# Side-chain preferences of a minibinder against a DUF47 domain-containing protein

The starting design is a 76-residue minibinder that lays two helices and its N-terminal loop against a largely helical surface of its target, a DUF47 domain-containing protein from an Acidobacteriota bacterium. All structures are computed, as is every judgment of whether a mutation helps, harms or preserves binding; nothing is measured.

Target sequence: MFRLKLIPREEKYFDLFNEMATHIHASAKLLAQLFNEFDKAEHYAHQIKDLEHQCDELTHAVVKKINQTFITPIDREDIYALSKALDDIIDLIDSAASRTLLYKIAGATDTARRQADVIARATAEITQAVARIKSNTGMQQYFIAIHTLENEGDSLFREAVAQLFQDHQDPLEVIKWKDLYETLERAIDKCEDVANVLESIMLKHA

Starting design: ENFNYTPEEIGEALALVAVDQIKILKKFGFNDTDDKDIKEFVKDFVEQFKPILKNEESREIAYKIVLDAVRKELKK

The predicted pose of the binder on its target:
Amino acid sequence: MFRLKLIPREEKYFDLFNEMATHIHASAKLLAQLFNEFDKAEHYAHQIKDLEHQCDELTHAVVKKINQTFITPIDREDIYALSKALDDIIDLIDSAASRTLLYKIAGATDTARRQADVIARATAEITQAVARIKSNTGMQQYFIAIHTLENEGDSLFREAVAQLFQDHQDPLEVIKWKDLYETLERAIDKCEDVANVLESIMLKHA
Amino acid sequence: ENFNYTPEEIGEALALVAVDQIKILKKFGFNDTDDKDIKEFVKDFVEQFKPILKNEESREIAYKIVLDAVRKELKK
């Protein structure tokens, strides 16, 4: 009972994580819109870049708060791992959008649109799971959903790469699209990494 | 459609992609300057494109171009 009064009541870490997750999901939706409206690609890519900058600022705020706090609500290593894994997702979303402009891609393939949809759905599940860290209840359904989406993303990527290397393909288009598909797949993989970090946190505090 | 790119032209396109991947890895905290690891990264990267660089001489040309570009980016 005496020690319960020493537990910090400031849980701004969870507020920072929720804000990051909201920005990540918003960026994923913008990427999906970019792939449906290529004539506006620069506009969407600029908005995604702004959200990436905001998430970078939130990551710095997490690091600053760790340095200012003697007692944390969850392990410091887990706070850092979660903030890093979240920031990596939006970095990859931003990279995919930037590559669209760099390679002067004129339209999305069906696979790229499906990959963007998987990212948007996976990041929506992440927002739900992150919102539940504090209560440590009801997160498992979101981990299962994210793992299922990662399996879908892996299948999409493997099929797309196999098709790219068929005979008579323009080598420069193969290089561009292989890179874009891989960037999108890495974003999906990072969503699974977040789920794995959250599951570890949940099990530590069960 | 006839796609008659030289190995050098393909190598330059691959170099652009590889450099951009290095920029992303730097954001993730990658700061490894060990030349052995750089060479392995570039070798593995070029090998992924074997179907469009079918002969070994073409891959060696692309490897050297990509390696030079990656080394320059890592010195920044």

In the binder's loop, Phe3 rests on target Gln169, Asp170 and Pro171, and Tyr5 on target Pro171 and Leu172. Along the binder's first helix, Leu14 meets target Ile175, and Val17 meets target Tyr103 and Asp179. Binder Asp20 forms a salt bridge with target Arg99, while Gln21 hydrogen-bonds to target Asp179. Farther along, Ile24 sits against target Ser95, and Phe28 covers target Asp88, Asp91 and Leu92, with a backbone hydrogen bond to Lys84.

From the second helix, Gln48 hydrogen-bonds to target Lys178. Binder Phe49, Pro51 and Ile52 share a mostly nonpolar patch formed by target Phe165, Pro171, Ile175 and Lys178.

Each mutant is made from, and compared with, the best design so far, called the baseline.

## A13E

A13E is predicted to weaken binding. Binder Ala13, in the first helix, only grazes target Leu172 and Ile175. The mutant cannot be placed reliably, so its contacts are unknown, but a carboxylate probably sits poorly beside these aliphatic side chains, which cannot replace the water it sheds.

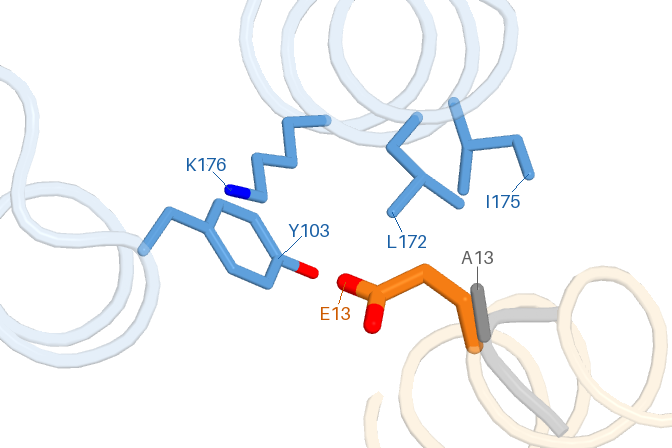
A13E near target Tyr103, Leu172, Ile175 and Lys176, with the old side chain gray, the new one orange and target residues blue. The close-ups each come from a single predicted structure, whose polar contacts are dashed; the text counts only contacts that most of the models share.

## F3N and F49W

With F3N and F49W, predicted affinity decreases sharply. In the baseline, binder Phe3 lies on the target loop from Gln169 to Pro171, and Phe49 on target Phe165, Ile175 and Lys178. No dependable arrangement emerges for the mutant. Asparagine may offer too little packing surface, or tryptophan too much bulk, but their effects cannot be separated.

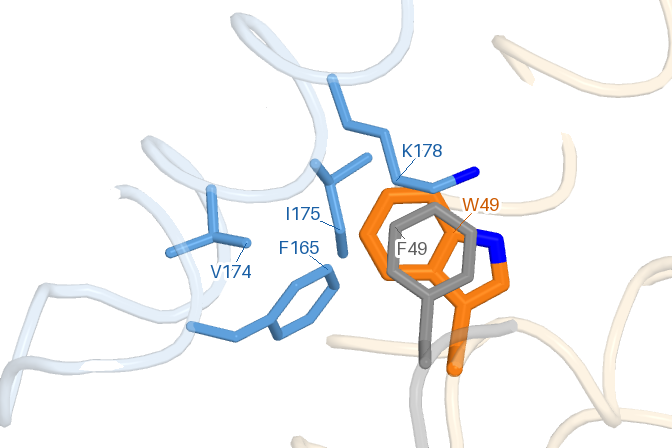
F49W beside target Phe165, Val174, Ile175 and Lys178.

## F3V and L14F

The mutant carrying F3V and L14F is far less likely to bind, by the model. It removes the ring that rests on the target loop and enlarges the first-helix residue touching target Ile175. Its position on the target is uncertain, so lost packing and new crowding are only possible explanations.

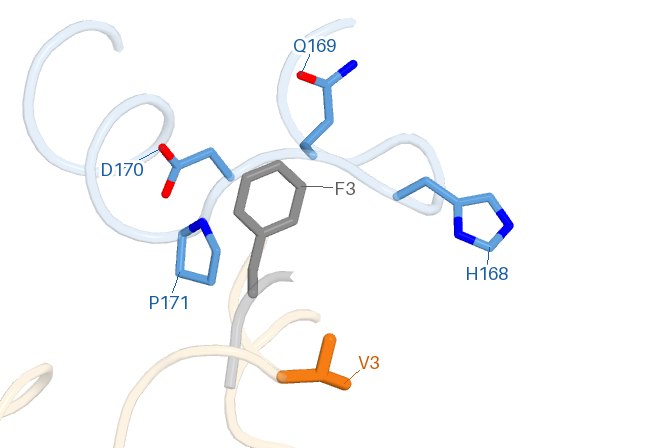
F3V, with the mutant laid onto the earlier design's pose, near target His168, Gln169, Asp170 and Pro171.

## Q21D

Q21D leaves predicted affinity about the same. Binder Gln21 hydrogen-bonds to target Asp179, whereas Asp21 forms salt bridges with target Arg99 and Arg186 but brings its negative charge close to Asp179. Binder Tyr5 also gains a hydrogen bond to target Asp170. Attraction and repulsion plausibly cancel, and the mutation is not kept.

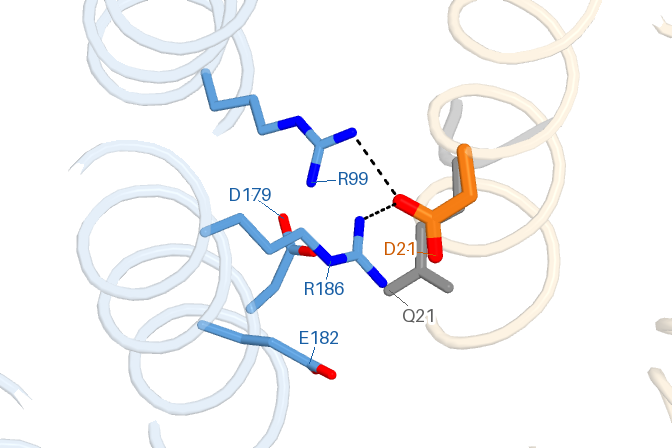
Q21D among target Arg99, Asp179, Glu182 and Arg186.

## Q48L and P51V

Together, Q48L and P51V are predicted to diminish binding greatly. In the binder's second helix, Gln48 hydrogen-bonds to target Lys178 and Pro51 leans on target Phe165. A leucine side chain cannot make that bond, and valine changes the shape offered to the ring. Either could matter, but the modelled complex is too uncertain to tell. The starting design remains the baseline.

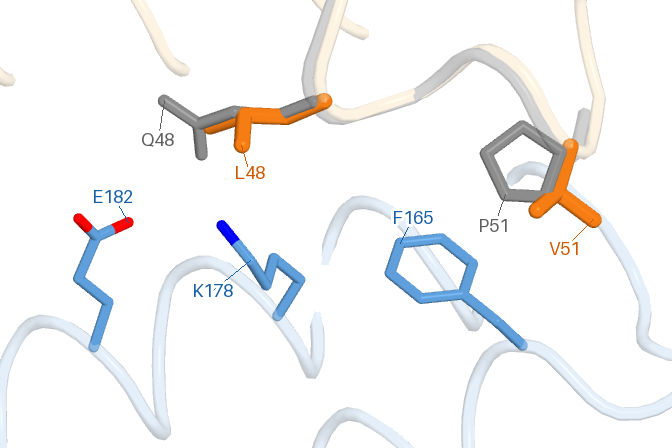
Q48L and P51V, superimposed on the earlier design's pose, with target Phe165, Lys178 and Glu182.

## I24M

I24M is predicted to strengthen binding. Where binder Ile24 meets target Ser95, the longer, unbranched methionine reaches from the first helix to target Asp91 and Leu92. Binder Tyr5 gains a hydrogen bond to target Asp170, while Gln21 loses its bond to target Asp179. A nonpolar side chain that does not branch next to the backbone may fit this site more easily. I24M enters the baseline.

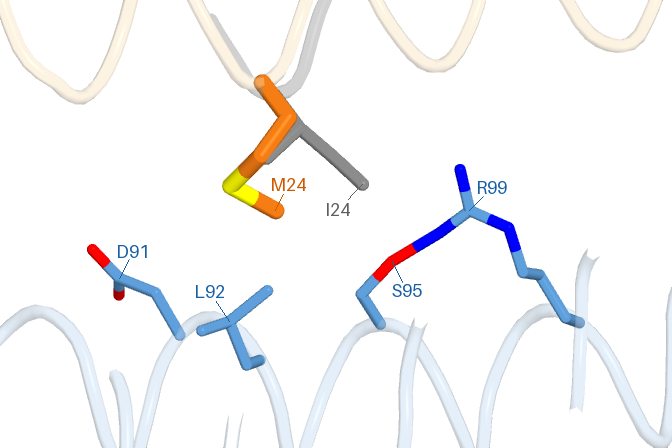
I24M facing target Asp91, Leu92, Ser95 and Arg99.

## F3Y

F3Y comes out roughly level in the prediction. Tyrosine covers target Gln169, Asp170 and Pro171 just as phenylalanine does, and binder Val17 picks up contact with target Ile175. The shared ring seems to do the work, with little added by the hydroxyl. The baseline keeps Phe3.

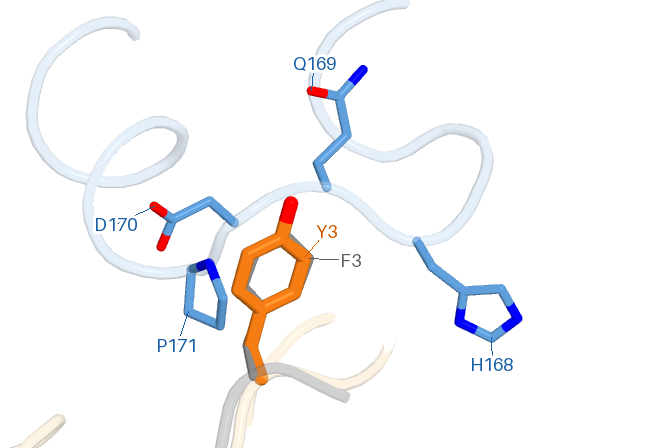
F3Y against target His168, Gln169, Asp170 and Pro171.

## F3A and L14Q

Combining F3A with L14Q puts the mutant far behind in the prediction. Alanine lacks the ring that covers the target loop, and glutamine puts a polar amide where leucine meets target Ile175. The model finds no trustworthy placement. Loss of nonpolar contact is a reasonable inference, though neither mutation can be blamed individually.

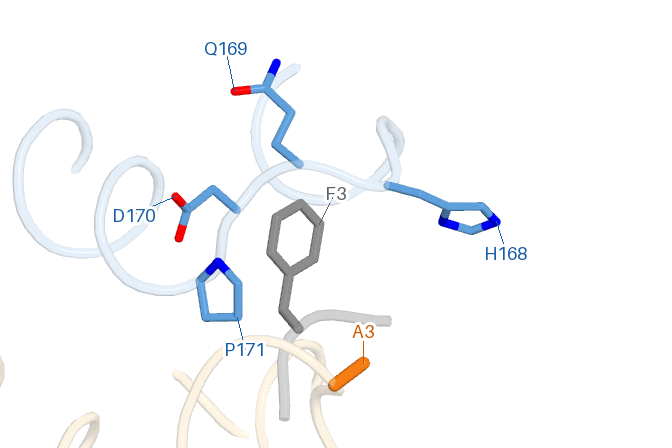
F3A alongside target His168, Gln169, Asp170 and Pro171.

## F28Q and F49Y

With F28Q and F49Y, predicted affinity increases. Binder Phe28 lies against target Asp88 and Leu92 and makes a backbone hydrogen bond to Lys84, while Gln28 merely brushes these residues. Binder Tyr49 retains the packing on target Ile175 and Lys178 but loses that on Phe165. These thinner contacts do not explain the gain, which cannot be assigned to either mutation. Both are carried forward.

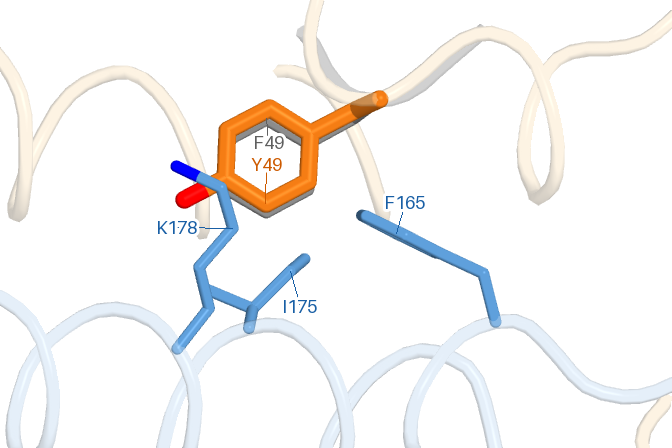
F49Y next to target Phe165, Ile175 and Lys178.

## M24L and Q28M

The pair M24L and Q28M is predicted to boost binding. Binder position 24 shifts from target Asp91 and Leu92 back to Ser95. Binder Met28 restores the packing on target Asp88 and Leu92 and the backbone hydrogen bond to Lys84, and binder Gln21 regains its bond to target Asp179. The two nonpolar side chains may jointly seat the first helix better. Both join Tyr49 in the baseline.

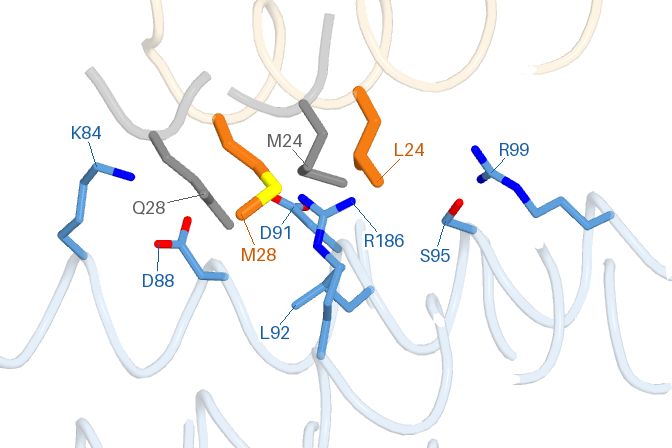
Q28M and M24L with target Lys84, Asp88, Asp91, Leu92 and Ser95.

## A13L

A13L makes the design less likely to bind, by the model. Leucine presses against target Leu172 and Ile175, which alanine hardly reaches, but binder Tyr5 loses its own contact with Leu172. Since glutamate also fares worse here, size may matter more than polarity. Ala13 stays.

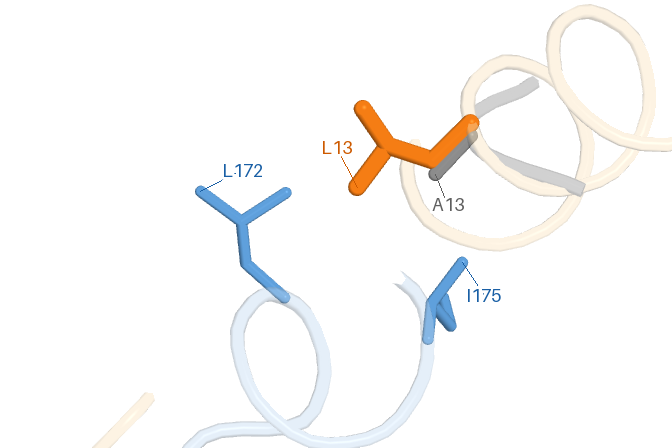
A13L beside target Leu172 and Ile175.

## K27H and I52T

K27H with I52T is predicted to diminish binding. In the baseline's first helix, Lys27 forms salt bridges with target Glu52 and Asp91; histidine, usually uncharged, makes hydrogen bonds instead. Binder Ile52 spans target Phe165, Pro171 and Ile175, whereas the smaller, more polar threonine keeps only Pro171. Lost charge pairing, lost packing or both could be responsible, and neither mutation is kept.

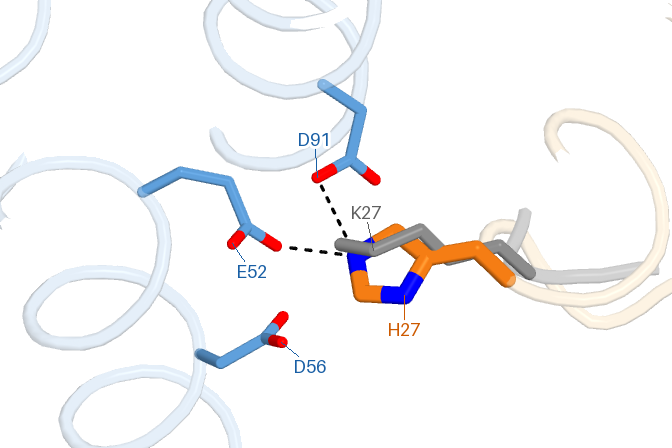
K27H near target Glu52, Asp56 and Asp91.

## L24S and Y49W

With L24S and Y49W, predicted affinity decreases steeply. Binder Ser24 trades leucine's packing on target Ser95 for hydrogen bonds to Ser95 and Arg99, and binder Asp20 settles against that arginine. Binder Trp49 adds target Phe165 and Val174 to its contacts, but binder Ile52 loses target Ile175. Hydrogen bonds that compete with water may poorly replace nonpolar packing, and the large indole may displace its neighbour. The baseline is unchanged.

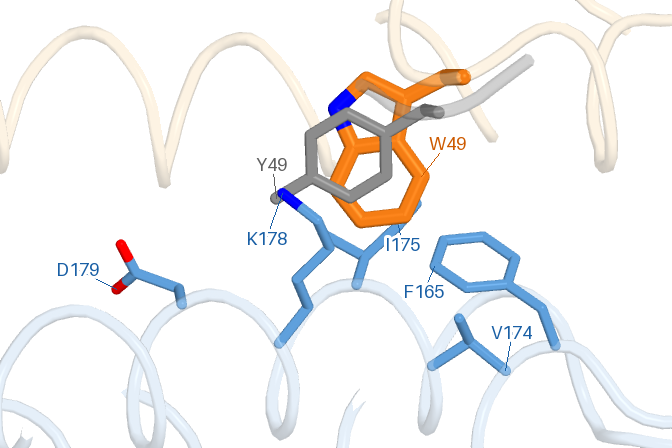
Y49W among target Phe165, Val174, Ile175, Lys178 and Asp179.

## D20T

D20T comes out ahead in the prediction. Binder Asp20, despite its salt bridge in the starting design, now only skims target Arg99, Leu102 and Tyr103. Threonine packs against Arg99. A small neutral side chain probably costs less to shield from water than a poorly paired carboxylate. Thr20 becomes part of the baseline.

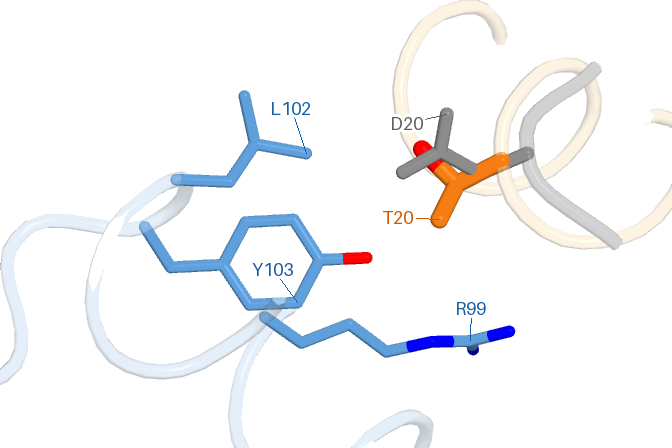
D20T opposite target Arg99, Leu102 and Tyr103.

## Q21K and M28Q

Q21K and M28Q together are predicted to weaken binding. Binder Lys21 replaces the hydrogen bond to target Asp179 with salt bridges to Asp179 and Glu182, but approaches the positive target Arg99, which loses contact with binder Thr20. Binder Gln28 keeps the contacts with target Lys84 and Asp88 but gives up Leu92, which binder Leu24 now touches. Repulsion or poorer packing may outweigh the new ion pairs, and neither mutation is retained.

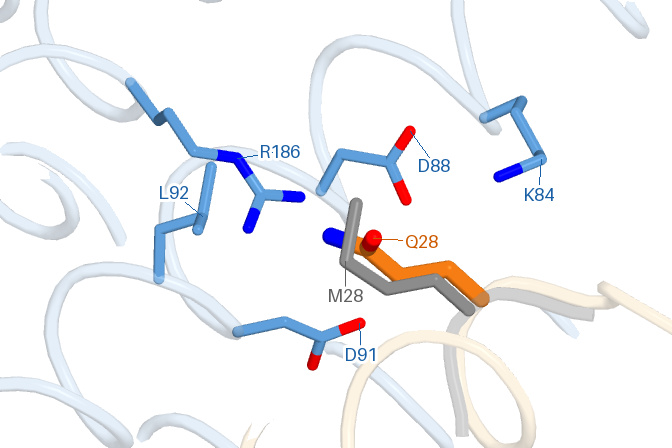
M28Q with target Lys84, Asp88, Asp91, Leu92 and Arg186.

## The final design and what the target favors

The best design overall carries D20T, I24L, F28M and F49Y relative to the start. It comes out far ahead of the starting design in the prediction, and its interface is modelled with confidence.

Final design: ENFNYTPEEIGEALALVAVTQIKLLKKMGFNDTDDKDIKEFVKDFVEQYKPILKNEESREIAYKIVLDAVRKELKK

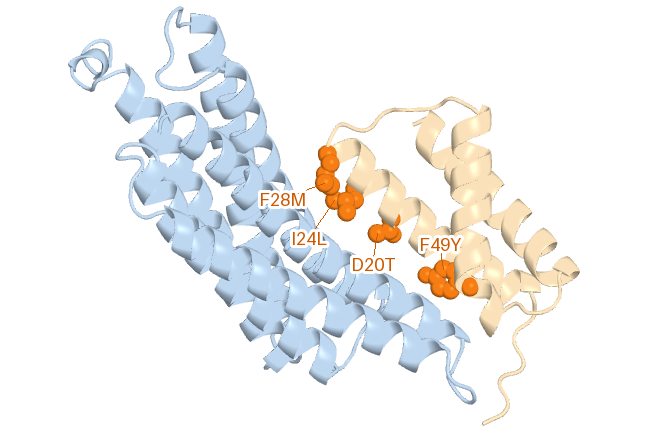
The whole final complex, with the target pale blue, the binder pale orange and side chains that differ from the start as orange spheres.

Around target Phe165, Pro171 and Ile175, the predictions favor closely fitted, largely nonpolar cover. The binder supplies phenylalanine or tyrosine at position 3, together with Tyr5, Leu14, Tyr49, Pro51 and Ile52, while Gln48 hydrogen-bonds to target Lys178. Much of this evidence comes from paired mutations, so it supports the group more firmly than any member.

Along the binder's first helix, the predictions favor small Ala13, neutral Thr20, and nonpolar Leu24 and Met28 over the target helix from Asp88 to Ser95. Binder Leu16 and Val17, never varied, cover target Tyr103. Binder Gln21 hydrogen-bonds to target Asp179, and Lys27 offers a positive charge to target Glu52.

The predictions argue against enlarging binder position 13 and, less directly, against losing the ring at 3, placing small polar residues at 24 or 52, or using tryptophan at 49. Neither charge shows an advantage at 21, where the target presents acids and bases side by side. An added contact appears worthwhile only when it outweighs what it costs the neighbouring residues.